Design review: a nanobody against a helix-turn-helix protein from Telluria group

The target is a helix-turn-helix domain-containing protein from Telluria group, a fold best known for binding DNA. The binder is a nanobody of 121 residues. Structures and verdicts alike come from computation; nothing here was measured at the bench. Numbering runs sequentially along each chain, not by an antibody scheme.

Target sequence: MEQNIPLVFGKVLRKLRLAAGLTQEELGFAADLQRKYISLLELGTQQPTLTSIVKLSVALKMRPGRILDMMDERELPAERDVGQ
Starting design: EVQLVESGGGLVQPGGSLRLSCAASGSITNVLIMAWYRQAPGKGRELVAGILDDGTLHYADSVKGRFTISRDNAKNTLYLQMNSLRPEDTAVYYCAFLQYRRGSPSVIKYWGQGTLVTVSS

The predicted pose of the binder on its target:
């Protein structure tokens, strides 16, 4: 039941980046973040800062709050969501 | 729609310099990134240097201090000044524009045909 925030954020970020058609380096450049940091965020090995969330949301043309909403929507395992 | 044409590639000795040019035409609006990529034989295409629409610059670690990206908005031209060239810089260099799709966060990547840079003694 306890949410693993770095892991859930990483899954959401990867999904959004791939939907945008950007590599990790391109997203990092667009958000003024290092590619290595993007990689660590997507792997769930680092927790994003609030500043990083805002920078990523600008680059992905979405509100920062929308990313957080998607984390809530992804709390359950993805296999159960796809099984519908 | 964006058309890109690169020029300026060639053969150069280690330590030499080249200046690449990329002439852009067509609809050059809503561009996220204007950039140079390169692809060495047998390897994937990698970002070398880029400019955001707000003028923010990016360089790959391997080229920092040696390469300079710039643009001339009046001529719709992107440049890459390559100094202190090394054999590992040998690659086909591609100009690219990453343009946002209308009403979407997704981008379309427009590529030139590439220009070969060979650094060899």

In the starting model, all three CDRs and two framework residues touch the target. L52 in CDR2 lies against target F29 and A30, with L32 and I33 of CDR1 close by. H58 hydrogen-bonds to target E25 and rests on F29. Framework Y37 hydrogen-bonds to E26, and framework L47 sits against E25. In CDR3, L98 packs on E26 and K109 forms a salt bridge with it, Y100 hydrogen-bonds to the backbone of A59, S106 rests on A20, and V107 pairs backbone to backbone with A20 while its side chain covers L22.

The first candidate combined L52P+L57Q in CDR2 with S106F+V107Y in CDR3. It was a far poorer predicted binder, so the starting design remained the parent sequence. L52 had covered F29 and A30, S106 had rested on A20, and V107 had covered L22. The new complex could not be placed reliably, so its contacts are unknown. The two added aromatic rings may be too bulky for the space near A20, though four changes came together.

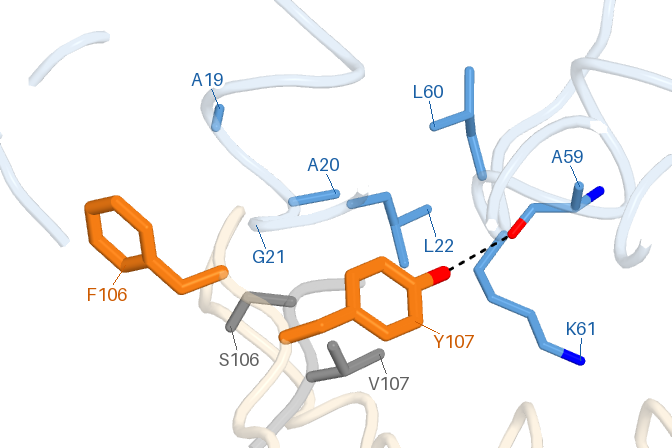
Close-up of V107Y and S106F, with old side chains gray, new ones orange, and target residues including A20, L22 and K61 blue. Dashes in these pictures mark polar contacts in a single prediction; the text follows the consensus of the predictions, so the two can differ.

Next came L32E in CDR1 with S106K in CDR3. The pair was computed to be unfavorable, and neither change was kept. E32 gained a salt bridge with target K61 but gave up L32's packing on A30, while K106 made only slight contact with A19 and A20. I33 and L98 also lost packing on E26. One likely reason is that a charged side chain suits the small, greasy A30 less well than leucine does.

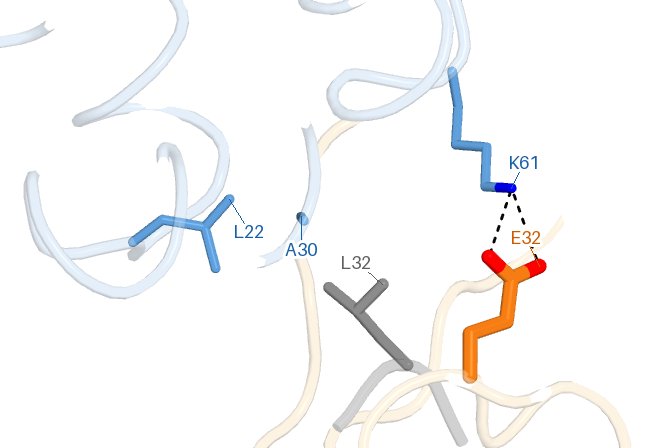
Close-up of L32E near target residues L22, A30 and K61.

Another candidate carried G50N+L52N in CDR2 and S104H+V107T in CDR3. This was a much poorer predicted binder, and the parent sequence stood. G50 and S104 had made only light contact, with F29 and K61 respectively; L52 and V107 had done more. No dependable model of the new interface emerged. Polar asparagine is probably a weak substitute for leucine against F29 and A30, but the changes were not separated.

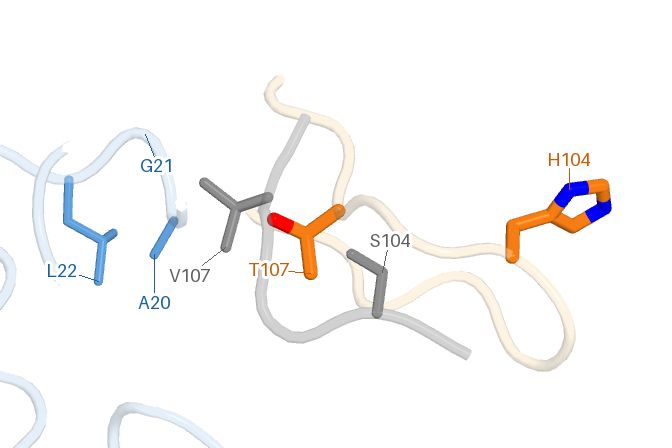
V107T and S104H laid onto the earlier design's pose, near target A20, G21 and L22.

H58Y in CDR2 was then paired with P105V in CDR3. Together they gave a poorer predicted binder and were dropped. Y58 kept both the hydrogen bond to E25 and the packing on F29, and V105 packed on L60 and K61, which P105 had only grazed. The contacts therefore do not explain the loss.

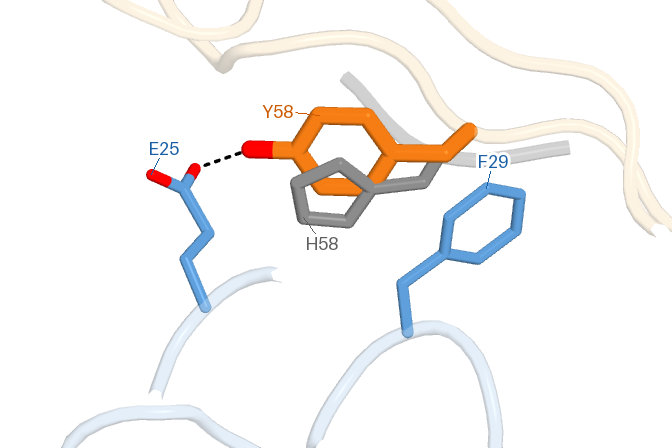
Close-up of H58Y beside target E25 and F29.

The following candidate joined G50K, Y100V, S106F and V107Y. It was computed to be strongly unfavorable, leaving the parent sequence unchanged. Y100 had used its side chain to hydrogen-bond to the backbone of A59 and had packed on K61. The new arrangement could not be modelled with confidence, but valine has no hydroxyl and cannot replace that bond, which may be part of the cost.

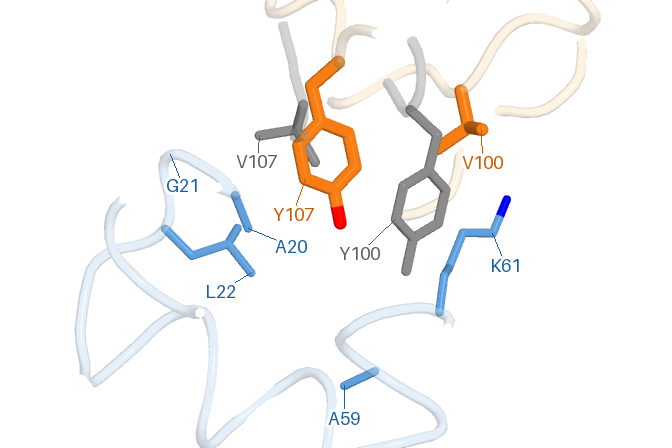
V107Y and Y100V laid onto the earlier design's pose, near target A20, L22, A59 and K61.

P105I+S106T altered two neighbors in CDR3. The result was a poorer predicted binder, and the parent sequence was retained. I105 made only light contacts, with L16, A19, A20 and L60. T106 exchanged packing on A20 for a side-chain hydrogen bond to the backbone of A19, and L32 gained packing on L22. These apparent gains leave the worse prediction unexplained.

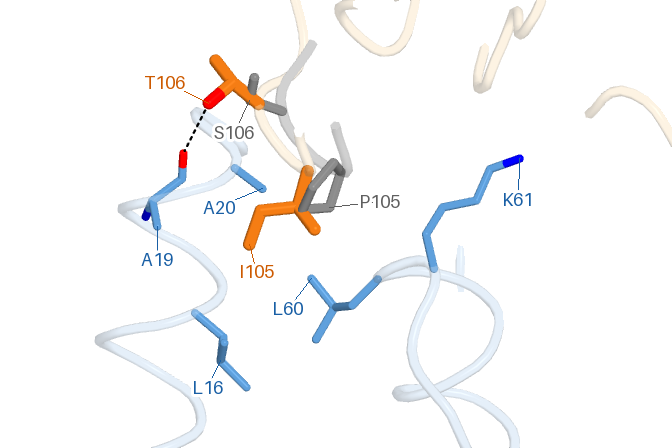
Close-up of P105I and S106T near target L16, A19, A20, L60 and K61.

L32I in CDR1, I51R+L52F in CDR2 and L98Y in CDR3 were tried as a set. The set was a far poorer predicted binder and was set aside. L32 and L52 had packed on A30, L52 also on F29, and L98 on E26, while I51 had only brushed F29. The new contacts could not be read. A long, charged arginine beside F29 is one plausible problem among four.

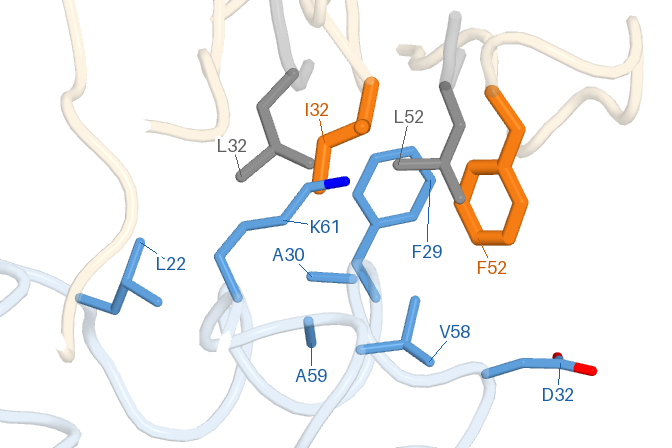
Close-up of L52F and L32I, with target residues including L22, F29, A30 and K61.

Then came G50F+L52E in CDR2 with S104G+P105V in CDR3. Computation judged this candidate heavily unfavorable, and nothing was carried forward. Its pose was too uncertain to show what replaced the old contacts. E52 would bring a negative charge to the place where L52 had covered F29 and A30, a likely mismatch, though not one tested alone.

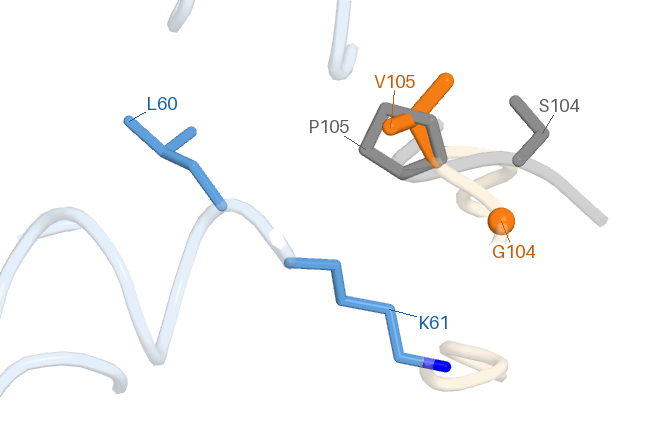
P105V and S104G laid onto the earlier design's pose, near target L60 and K61.

G50M+L52M in CDR2 accompanied P105N+V107M in CDR3. Again the candidate was a much poorer predicted binder, and the parent sequence held. L52 and V107 had supplied real packing, G50 and P105 only light touches. With no reliable new pose and four changes at once, the contacts offer no clear reason.

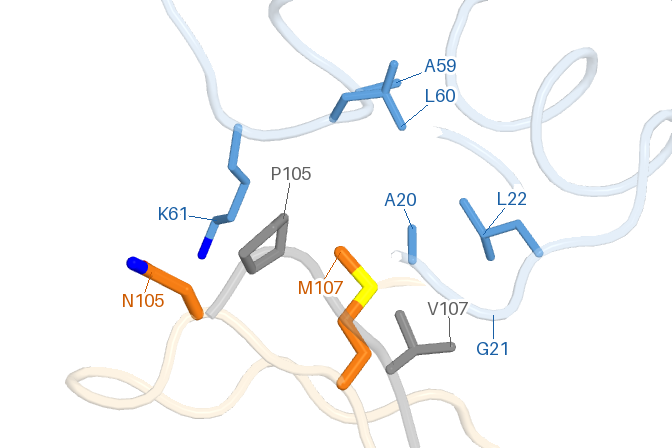
V107M and P105N laid onto the earlier design's pose, near target A20, L22, L60 and K61.

L98N was a single change in CDR3. On its own it made a far poorer predicted binder, so L98 stayed. That leucine had packed on target E26; the altered complex had no trustworthy placement. Asparagine is shorter and polar, and probably cannot supply the greasy bulk that leucine provided.

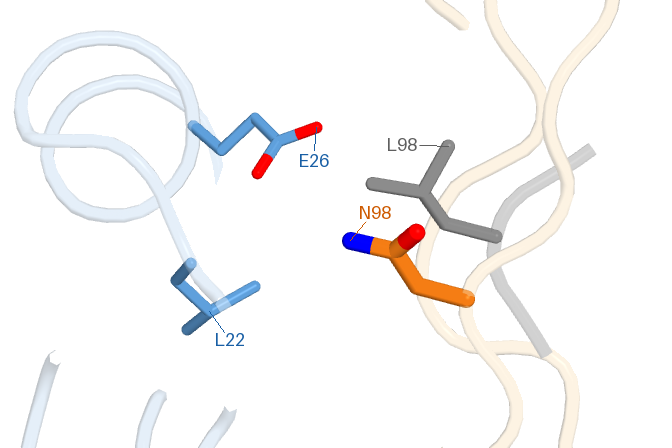
Close-up of L98N near target L22 and E26.

G50P+I51R in CDR2 were combined with L98Q+K109Y in CDR3. The combination was computed to be far less favorable than the parent sequence, which was kept. L98 and K109 had both worked against E26, the lysine through a salt bridge. The new contacts were not resolved, but tyrosine lacks the positive charge needed for that bridge, a probable contributor.

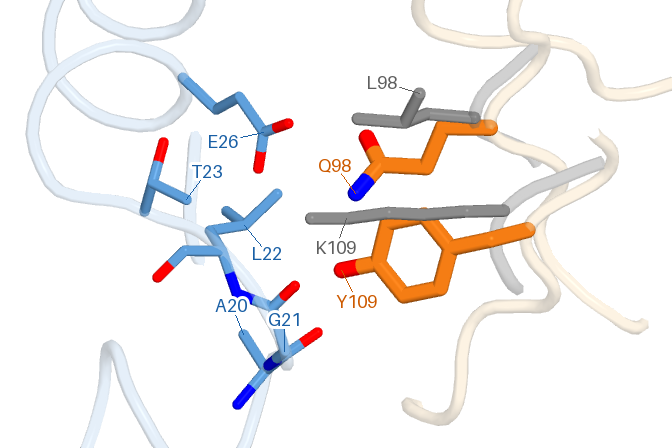
K109Y and L98Q laid onto the earlier design's pose, near target G21, L22 and E26.

G50M+H58I changed two CDR2 positions. This candidate was a far poorer predicted binder, and neither change was adopted. H58 had hydrogen-bonded to E25 and rested on F29, while G50 had just touched F29. The new pose was unreliable. Isoleucine's side chain cannot hydrogen-bond to E25, which may account for some of the drop.

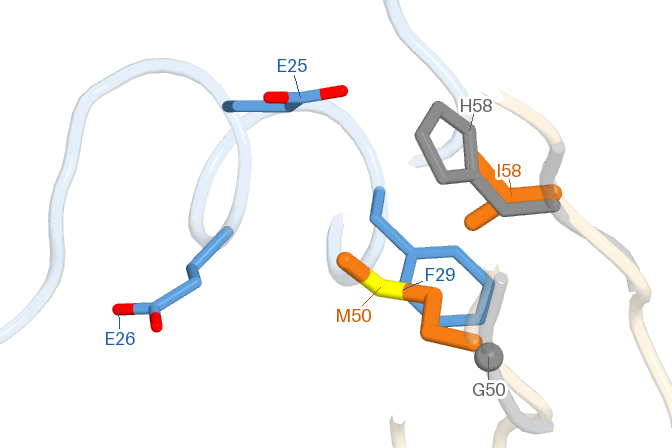
H58I and G50M laid onto the earlier design's pose, near target E25, E26 and F29.

M34K, alone in CDR1, came next. It was a better predicted binder, and K34 entered the parent sequence. Neither M34 nor K34 had a steady contact with the target, so the interface does not explain the gain.

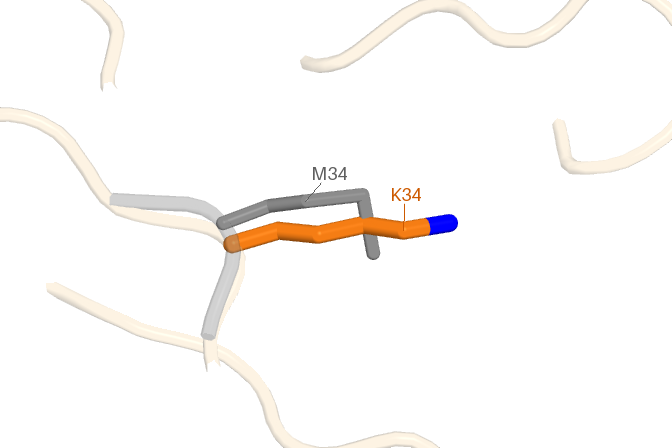
Close-up of M34K, where no target residue is near enough to be drawn.

On that background, T56R+L57A in CDR2 were joined by P105Y+I108P in CDR3. The group was computed to be favorable, and all four changes were carried forward. R56 formed a salt bridge with D32 and a side-chain hydrogen bond to the backbone of F29, where T56 had only grazed F29. Y105 packed on L16, A19 and M62. A57 and P108 made light contacts, and N30 gained a hydrogen bond to K61. S106 lost its packing on A20, while V107's packing moved from L22 to A20. Opposite charges at R56 and D32 probably helped, but the credit cannot be divided.

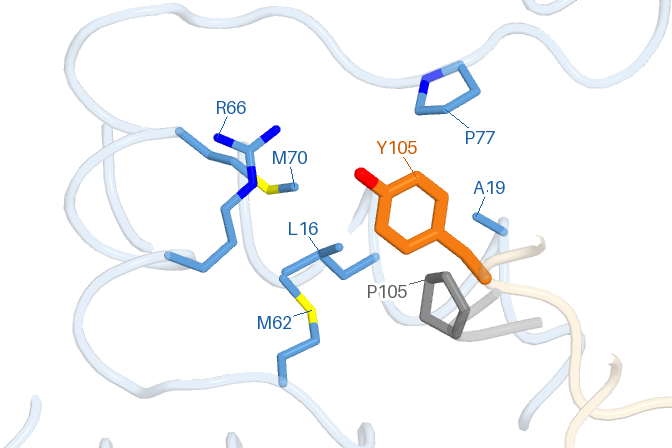
P105Y, with the old binder laid onto the new pose, near target L16, A19, M62 and R66.

Q99I+V107I followed in CDR3. The pair was a better predicted binder and became part of the parent sequence. I107 kept both the backbone pairing and the packing on A20; residue 99 had no steady contact before or after. Isoleucine's slightly larger greasy surface may suit A20, although Q99I could also be responsible.

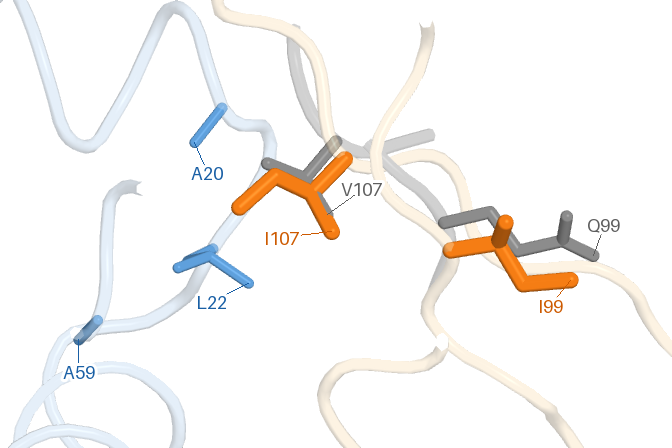
Close-up of V107I and Q99I near target A20, L22 and A59.

Y105L tested CDR3 position 105 alone. It was computed to be about as favorable as the parent sequence, which kept Y105. The tyrosine had packed on L16 and M62; L105 instead packed on A19, L76, P77, E79 and R80, and its backbone hydrogen-bonded to R80. Both side chains offer greasy surface, which may be why the different contacts came out even.

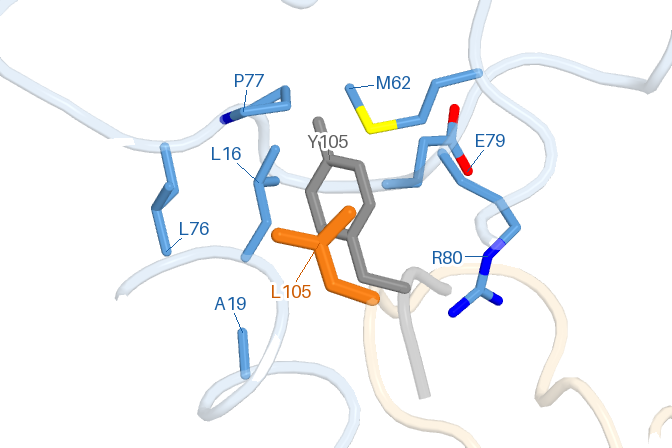
Close-up of Y105L, with target residues including L16, M62, L76, P77 and R80.

N30Q in CDR1 was grouped with S104F+S106Y+K109Y in CDR3. This was a far poorer predicted binder, and the parent sequence was unchanged. N30 had hydrogen-bonded to K61, and K109 had bridged to E26 while bonding to the backbone of G21. No firm pose shows what followed. Losing lysine's charge opposite E26 is a likely cost, in company with three other changes.

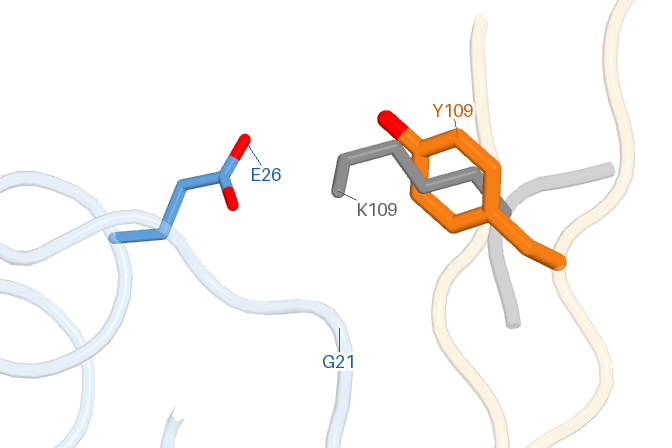
K109Y laid onto the earlier design's pose, near target G21 and E26.

S106V+K109H placed two changes in CDR3. The pair was a poorer predicted binder and was not carried forward. H109 kept a hydrogen bond to E26 but lost the salt bridge and the bond to G21's backbone. V106 touched A19 and A20 as lightly as S106 had, and I33 gained packing on E26. Histidine's weaker tendency to carry a positive charge may explain part of the decline.

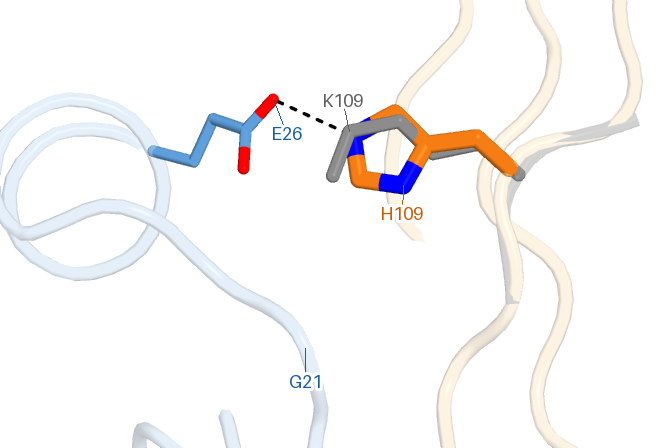
Close-up of K109H near target G21 and E26.

The overall best was therefore the parent sequence after Q99I+V107I, which combines M34K, T56R, L57A, Q99I, P105Y, V107I and I108P. It is a far better predicted binder than the starting design.

Final design: EVQLVESGGGLVQPGGSLRLSCAASGSITNVLIKAWYRQAPGKGRELVAGILDDGRAHYADSVKGRFTISRDNAKNTLYLQMNSLRPEDTAVYYCAFLIYRRGSYSIPKYWGQGTLVTVSS

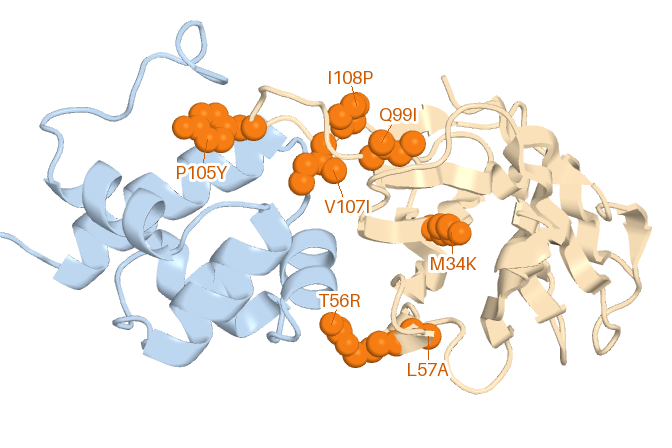
The whole final complex, with the target pale blue, the binder pale orange, and side chains that differ from the start shown as orange spheres.

What this target wants, as far as the predictions go, is a greasy center with well-placed charges around it. They favor leucine at 52 against F29 and A30, and at 32 against A30, though neither was tested alone. Leucine at 98, beside E26, has firmer support, since L98N failed by itself. At 109 they favor lysine facing E26; tyrosine and histidine appeared only in losing groups. H58 is worth keeping for E25 and F29, as is Y100 for the backbone of A59. Arginine at 56 can reach D32, and isoleucine at 107 keeps the pairing with A20, but both arrived with other changes. Position 105 accepts tyrosine or leucine about equally. K34 helped in isolation for reasons the contacts do not show.

The predictions advise against polar or acidic replacements on the greasy patch, and against losing the positive charge at 109. They also urge caution at G50 and S106, where every replacement tried sat in a losing group, so the blame remains unproven. Finally, a new contact is not proof of a gain: L32E won a salt bridge with K61, yet its candidate was still predicted to bind less well.